Designing a minibinder against NADP oxidoreductase

The binder covers a surface of NADP oxidoreductase made up of several helices, a short strand and the adjoining loops. It has 71 residues and reaches the target with two helices and an extended tail. All structures and binding outcomes here are computed predictions, not laboratory measurements.

Target sequence: MNTLVMVDPRQVADGDHHVFVCGNDTQAKAQVNELLTSFGWKNILDMGDITAARGTEMLLPVWLRLWGTLQTPMFNFKIVQ

Starting binder: NQEYYSKRASRRFRLFLLRLKSLLRKLIKKYKKKDKKKYKKYKKRLKKLKKVVNNGPGSDIVVQGDAQVNV

Predicted structure:
Amino acid sequence: MNTLVMVDPRQVADGDHHVFVCGNDTQAKAQVNELLTSFGWKNILDMGDITAARGTEMLLPVWLRLWGTLQTPMFNFKIVQ
Amino acid sequence: NQEYYSKRASRRFRLFLLRLKSLLRKLIKKYKKKDKKKYKKYKKRLKKLKKVVNNGPGSDIVVQGDAQVNV
């Protein structure tokens, strides 16, 4: 994810996209959730314990490829159901 | 091996927080005399980020994707 989108997510689709969080420390996850909410994140998905981490990291190679295709780093993923 | 994943995640979480801090400092400098709303917004966000850094930069948390600094 572009760091600029991370600290100011409303620049892309008014924040209608997702960020994923995982880890074993529930207090730290709550603090991170509060921090990201304060940055304007609308959709923070808790994916469970730290074993989910590799899954979330696998978004990076696709993101880099998309940057080259779209010719801009100002985008993010949205889960559509 | 949970201990291995926890140690790796803790290091990456610290790097994640430091990257955000560095970017927010740059944004604050960029907008200080150019856009008062953005200056105040990013200054508030940096203040909140510093509280998280002080509370436990070694926590085993992963936030989606290693953030990249935009050009």

Each mutant is made from, and compared with, the incumbent, meaning the best design so far. Residues belong to the binder unless marked as the target's.

1. Q2→I + Y42→N + Q64→L. In helix 1, Q2 grazes the target; in helix 2, Y42 hydrogen-bonds to target D8; in the tail, Q64 lies against target V19, F20 and L59. Does this mutant at least equal the starting design? Result: No, it is predicted to fall far short. No reliable binding pose emerges, so contacts cannot show which substitution is responsible.

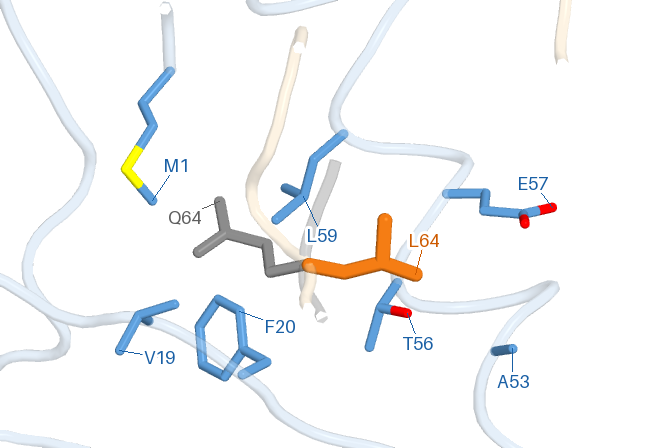
Q64→L beside target V19, F20 and L59, with the old side chain gray, the new one orange and target residues blue. Here and below, any dashes link polar atoms that lie close in one sampled model; the text goes by what most predictions agree on, which may be fewer bonds.

2. L23→H + Q64→N + Q68→L. L23 in helix 1 touches target T3 and L4, Q64 pairs backbones with target F20, and tail residue Q68 skims target M1 and T3. Do these substitutions affect binding? Result: They seem to: predicted binding improves, and all three carry forward. H23 still touches target T3, N64 adds a hydrogen bond to the backbone of target F20, and L68 meets target M6. Either addition could help secure the tail.

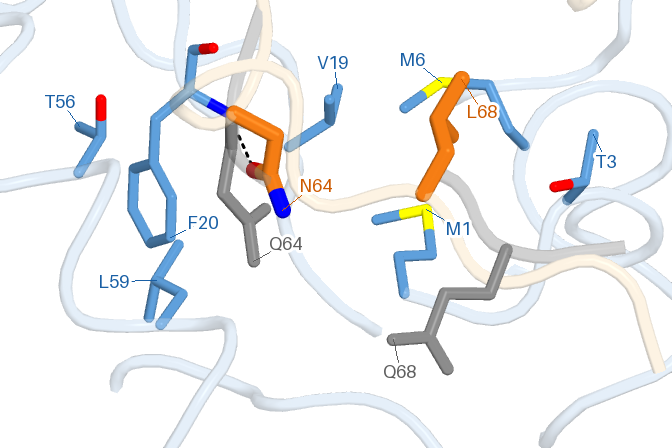
Q64→N and Q68→L with target M6, V19 and F20.

3. L20→F + V63→Q. L20 in helix 1 rests on target M6 and V7, and tail residue V63 on target M6 and V21. Should we expect improvement? Result: No, expect a large decline. F20 reaches target F39, Q63 finds no stable contact, and the binder shifts. Extra bulk or a polar amide may disrupt this hydrophobic patch.

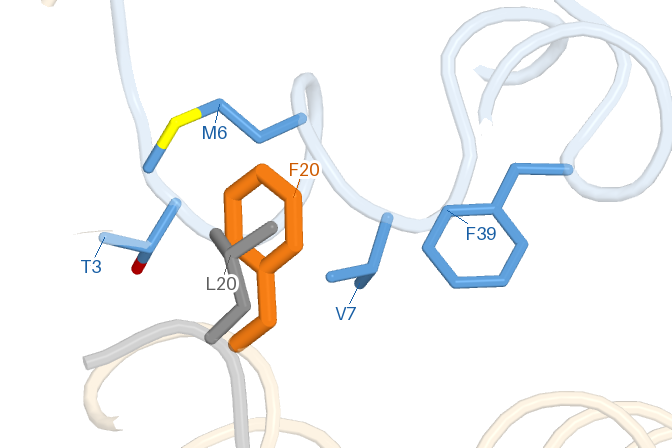
L20→F with target M6, V7 and F39.

4. N64→V + N70→S. These tail asparagines hydrogen-bond to target F20 and T3, respectively. Is the mutant at least as good as the incumbent? Result: No, its predicted binding is weaker. Both replacements lose those bonds and only brush the target, suggesting a loosened tail.

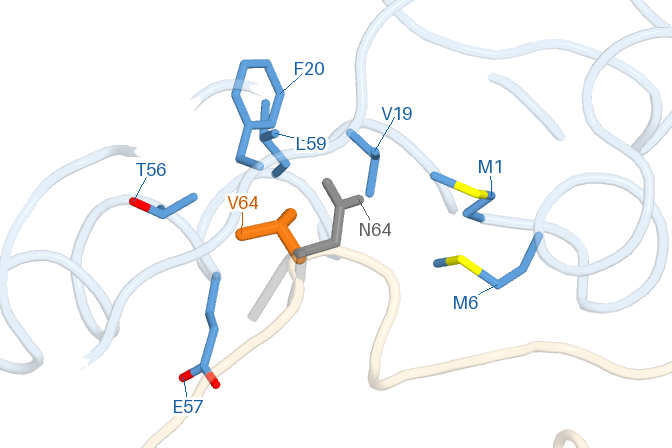
N64→V with target M6, V19 and F20.

5. R45→Y + L68→V. R45 in helix 2 forms a salt bridge with target D8 and bonds to the backbone of target V7 and F39; L68 touches target M6. Does binding change? Result: Not appreciably in the prediction, so the incumbent stays. Y45 loses the bridge but holds target F39, while V68 touches target T3 and M6. This bridge may be dispensable.

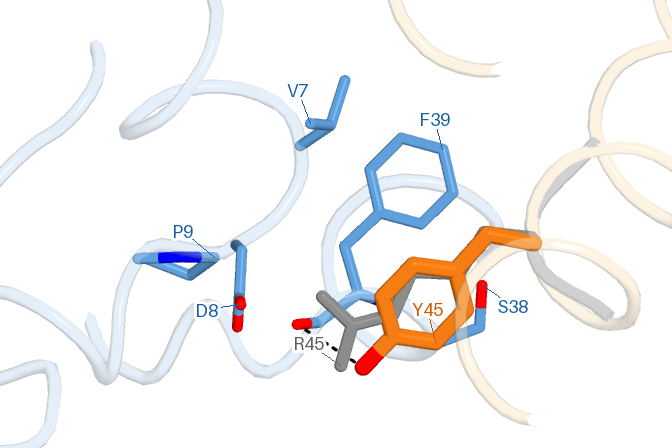
R45→Y with target V7, D8 and F39.

6. R45→K + G65→S + L68→N. R45 pairs with target D8, the tail backbone at G65 bonds to target T56, and L68 meets target M6. Would this improve the binder? Result: No, a decline is expected. K45 preserves arginine's contacts, but S65 and N68 lose their predecessors' partners. The tail is the likelier cause, through loss of glycine's flexibility or leucine's hydrophobic surface.

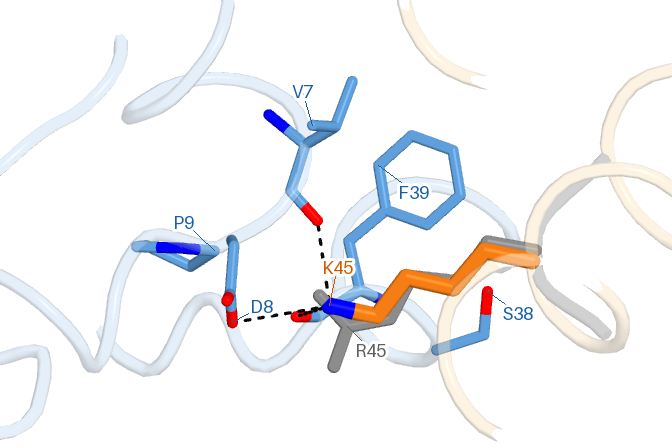
R45→K with target V7, D8 and F39.

7. K48→A + N64→Q + A67→E. K48 in helix 2 touches target S38, N64 bonds to target F20, and tail residue A67 meets target M1 and L60. Does the mutant reach the incumbent's level? Result: Yes, it is predicted to match it, without replacing it. A48 makes little contact, E67 retains alanine's partners, and Q64 keeps the bonds to target F20. Either amide seems to suit position 64.

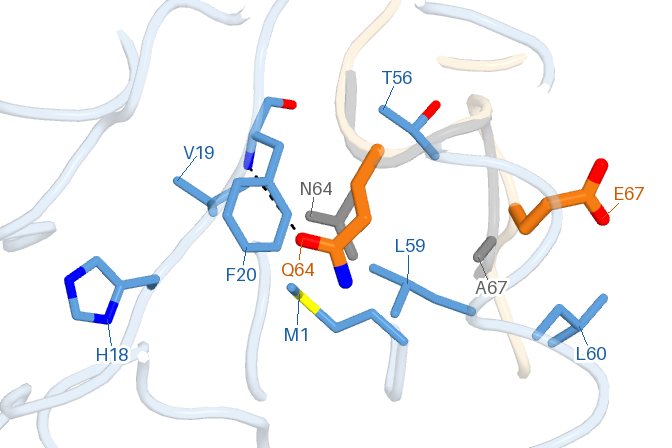
N64→Q and A67→E with target M1, F20, L59 and L60.

8. I61→V + N64→Q + V69→I. Along the tail, I61 touches target A28 and K29, N64 target V19, and V69 target W63. Is binding affected? Result: Predicted binding hardly moves, and nothing carries forward. V61 adds target V32, Q64 reaches target L59, and I69 adds target L60, L64 and W67. The wider contact brings no evident gain.

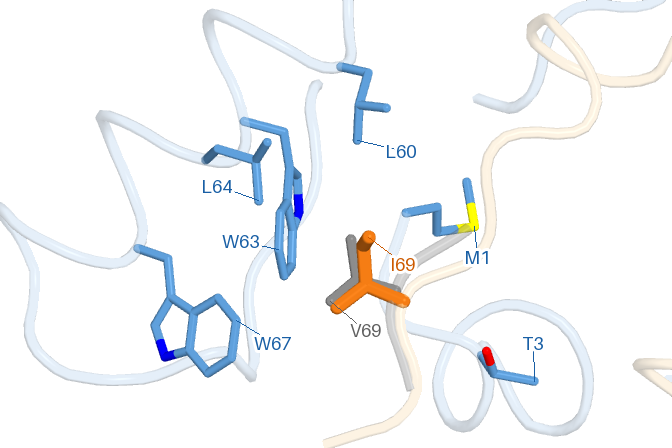
V69→I with target L60, W63, L64 and W67.

9. S6→Y + R45→K. S6 in helix 1 skims target N24 and I50, while R45 bridges to target D8. Should binding get better? Result: No, expect no meaningful change; the incumbent stays. Y6 finds no lasting partner, and K45 reproduces arginine's contacts, probably because it too is long and positive.

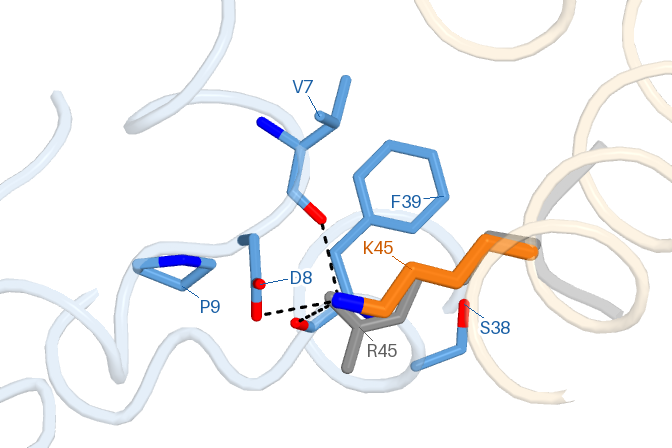
R45→K beside target D8, S38 and F39.

10. S6→Q + F13→L + N64→L. S6 makes little contact, F13 in helix 1 rests on target V32, and N64 engages target V19 and F20. Does this mutant hold its own? Result: No, it falls short in the prediction. Q6 and L13 only graze the target, and L64 keeps just its backbone pairing. Losing the aromatic ring, the amide or both may be responsible.

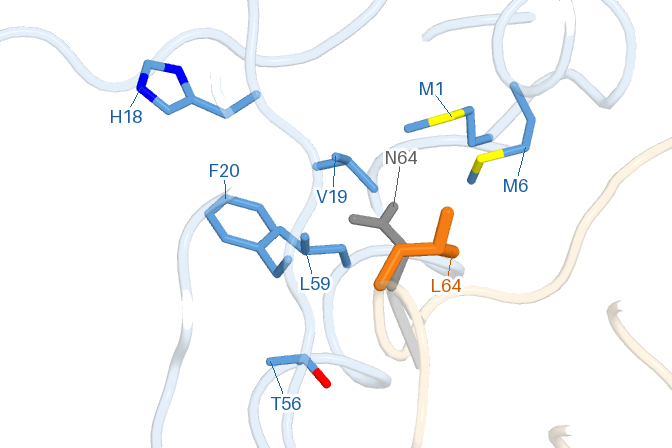
N64→L with target V19, F20 and L59.

11. F13→L + L20→K. F13 contacts target V32, and L20 target M6 and V7. Does this pair alter binding? Result: It seems to: predicted binding weakens greatly. Those contacts persist, and K20 even hydrogen-bonds to target T3. Burying a charge among hydrophobic residues is a plausible cost, though F13→L may contribute.

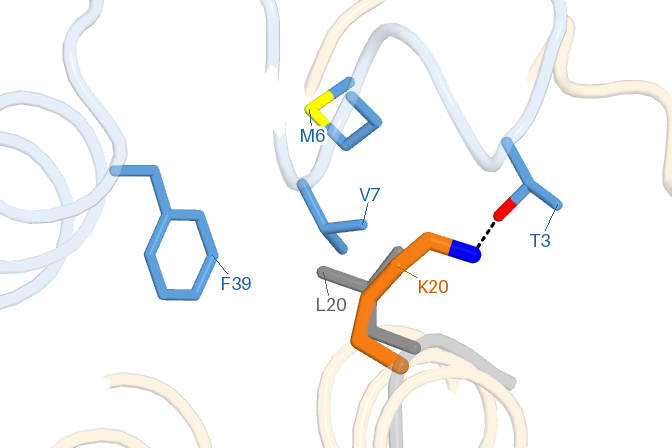
L20→K with target T3, M6 and V7.

12. H23→T + V71→F. H23 touches target T3, and V71 at the tail's tip touches target N2, W67 and P73. Is a gain likely? Result: No, expect similar binding, so the incumbent remains. Both new residues reach target L4 and hydrogen-bond to target T3. Losses elsewhere, including N70's bond to that threonine, may offset this.

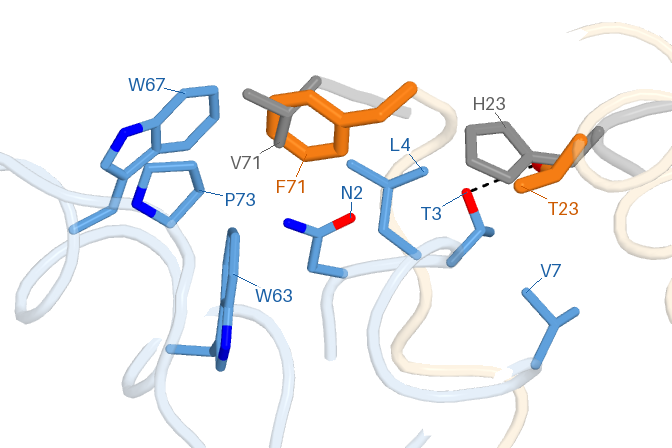
V71→F and H23→T with target T3, L4, W67 and P73.

13. Q2→L + K41→R + N70→H. In the incumbent, Q2 hydrogen-bonds to target N24 and D49, K41 in helix 2 bridges to target D8, and N70 bonds to target T3. Does the mutant measure up? Result: Yes, a tie is predicted, and the incumbent stays. R41 keeps the salt bridge, while L2 and H70 give up hydrogen bonds that apparently matter little.

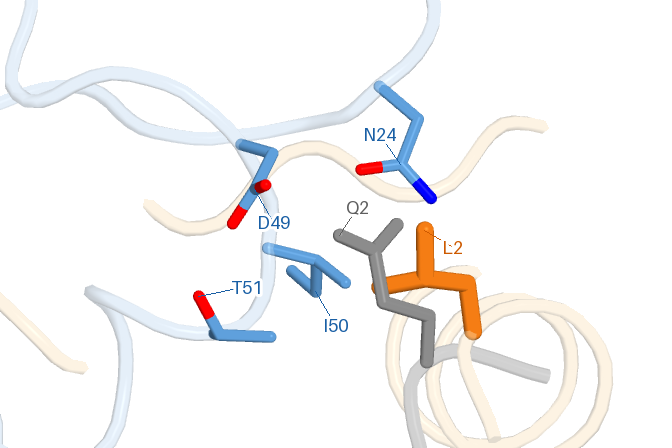
Q2→L with target N24, D49 and T51.

14. Q2→M + L49→Y + I61→Q. Q2 bonds to target N24 and D49, L49 in helix 2 touches target L35, and I61 lies against target A28 and K29. Does binding respond? Result: Apparently so: modelled binding weakens. M2 loses its bonds, Y49 keeps its partner, and Q61 retains only target A28. Backbone bonds at G65 and A67 also disappear, so a polar residue at 61 or extra bulk at 49 may unseat the tail.

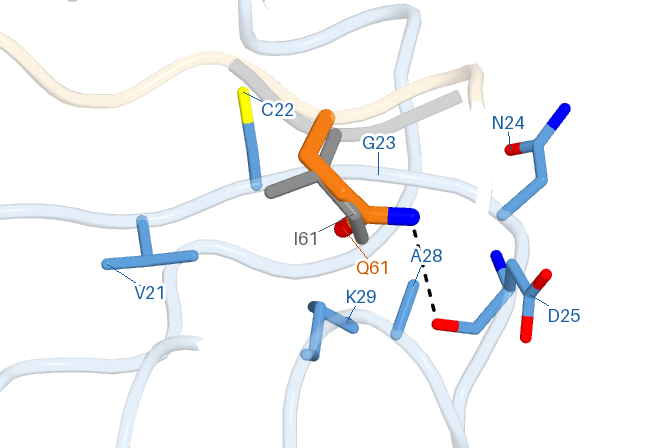
I61→Q with target D25, A28 and K29.

15. L20→I + K48→Y. L20 sits on target M6 and V7, and K48 on target S38. Should we anticipate tighter binding? Result: No, expect little change; neither is kept. I20 trades target M6 for target F39, and Y48 adds target L35. Isoleucine probably fits because it shares leucine's size and hydrophobicity.

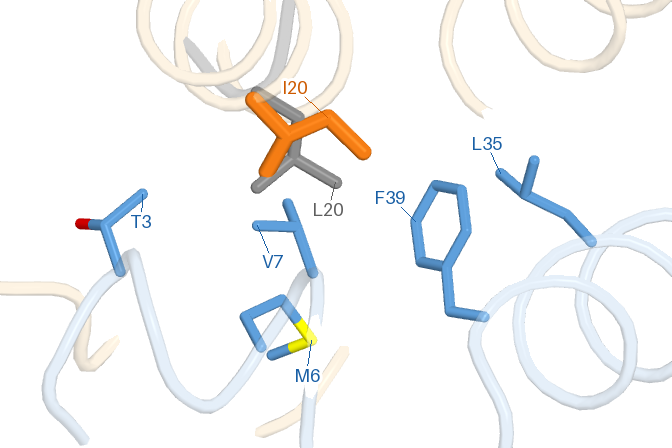
L20→I with target M6, V7 and F39.

16. G56→V + A67→E. G56, just past helix 2, has no stable partner; A67 pairs backbones with target M1 and touches target L60. Is this mutant at least the incumbent's equal? Result: Yes, it is predicted to surpass it, and both substitutions are kept. V56 meets target A28, and N55 bonds to target Q31. E67 keeps alanine's contacts and adds target E57 despite their like charges. R8 bridges to that same target glutamate, though it nears the positive target R54. Since A67→E appears in mutant 7 without a gain, valine's packing may be the benefit, but neither substitution is tested alone.

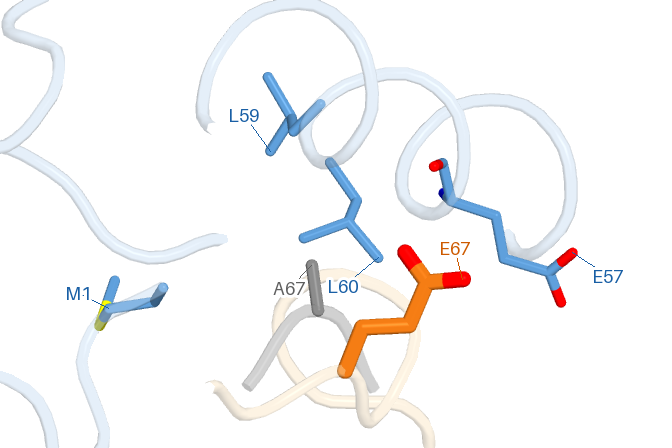
A67→E with target M1, E57 and L60.

Mutant 16 is the best design overall and is predicted to bind far better than the start. It carries L23→H + G56→V + Q64→N + A67→E + Q68→L.

Final binder: NQEYYSKRASRRFRLFLLRLKSHLRKLIKKYKKKDKKKYKKYKKRLKKLKKVVNNVPGSDIVVNGDELVNV

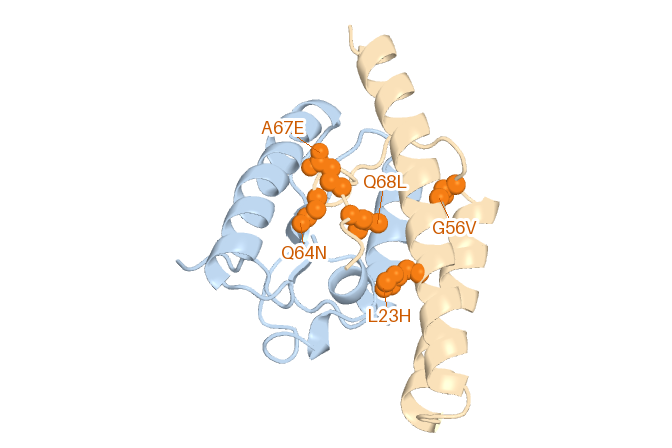
The final complex, with the target pale blue, the binder pale orange and side chains that differ from the start as orange spheres.

What does this target want? Every mutant combines substitutions, so preferences at single positions are inferences. On helix 1, the predictions favor leucine or isoleucine at 20, against target V7, and keeping phenylalanine at 13, against target V32. On helix 2, they favor retaining Y42 and a positive residue at 41 beside target D8, while 45 and 48 allow more variety.

In the tail, the predictions favor backbone pairing with target M1, T3, F20 and C22, supported by an amide side chain at 64 and glycine at 65. Aliphatic residues suit 56 and 61 near target A28, 63 and 68 near target M6, and 69 near target W63. The choices to avoid are those found in mutants with weaker predicted binding: lysine or phenylalanine at 20, leucine at 13, valine or leucine at 64, and polar amides at 61, 63 or 68.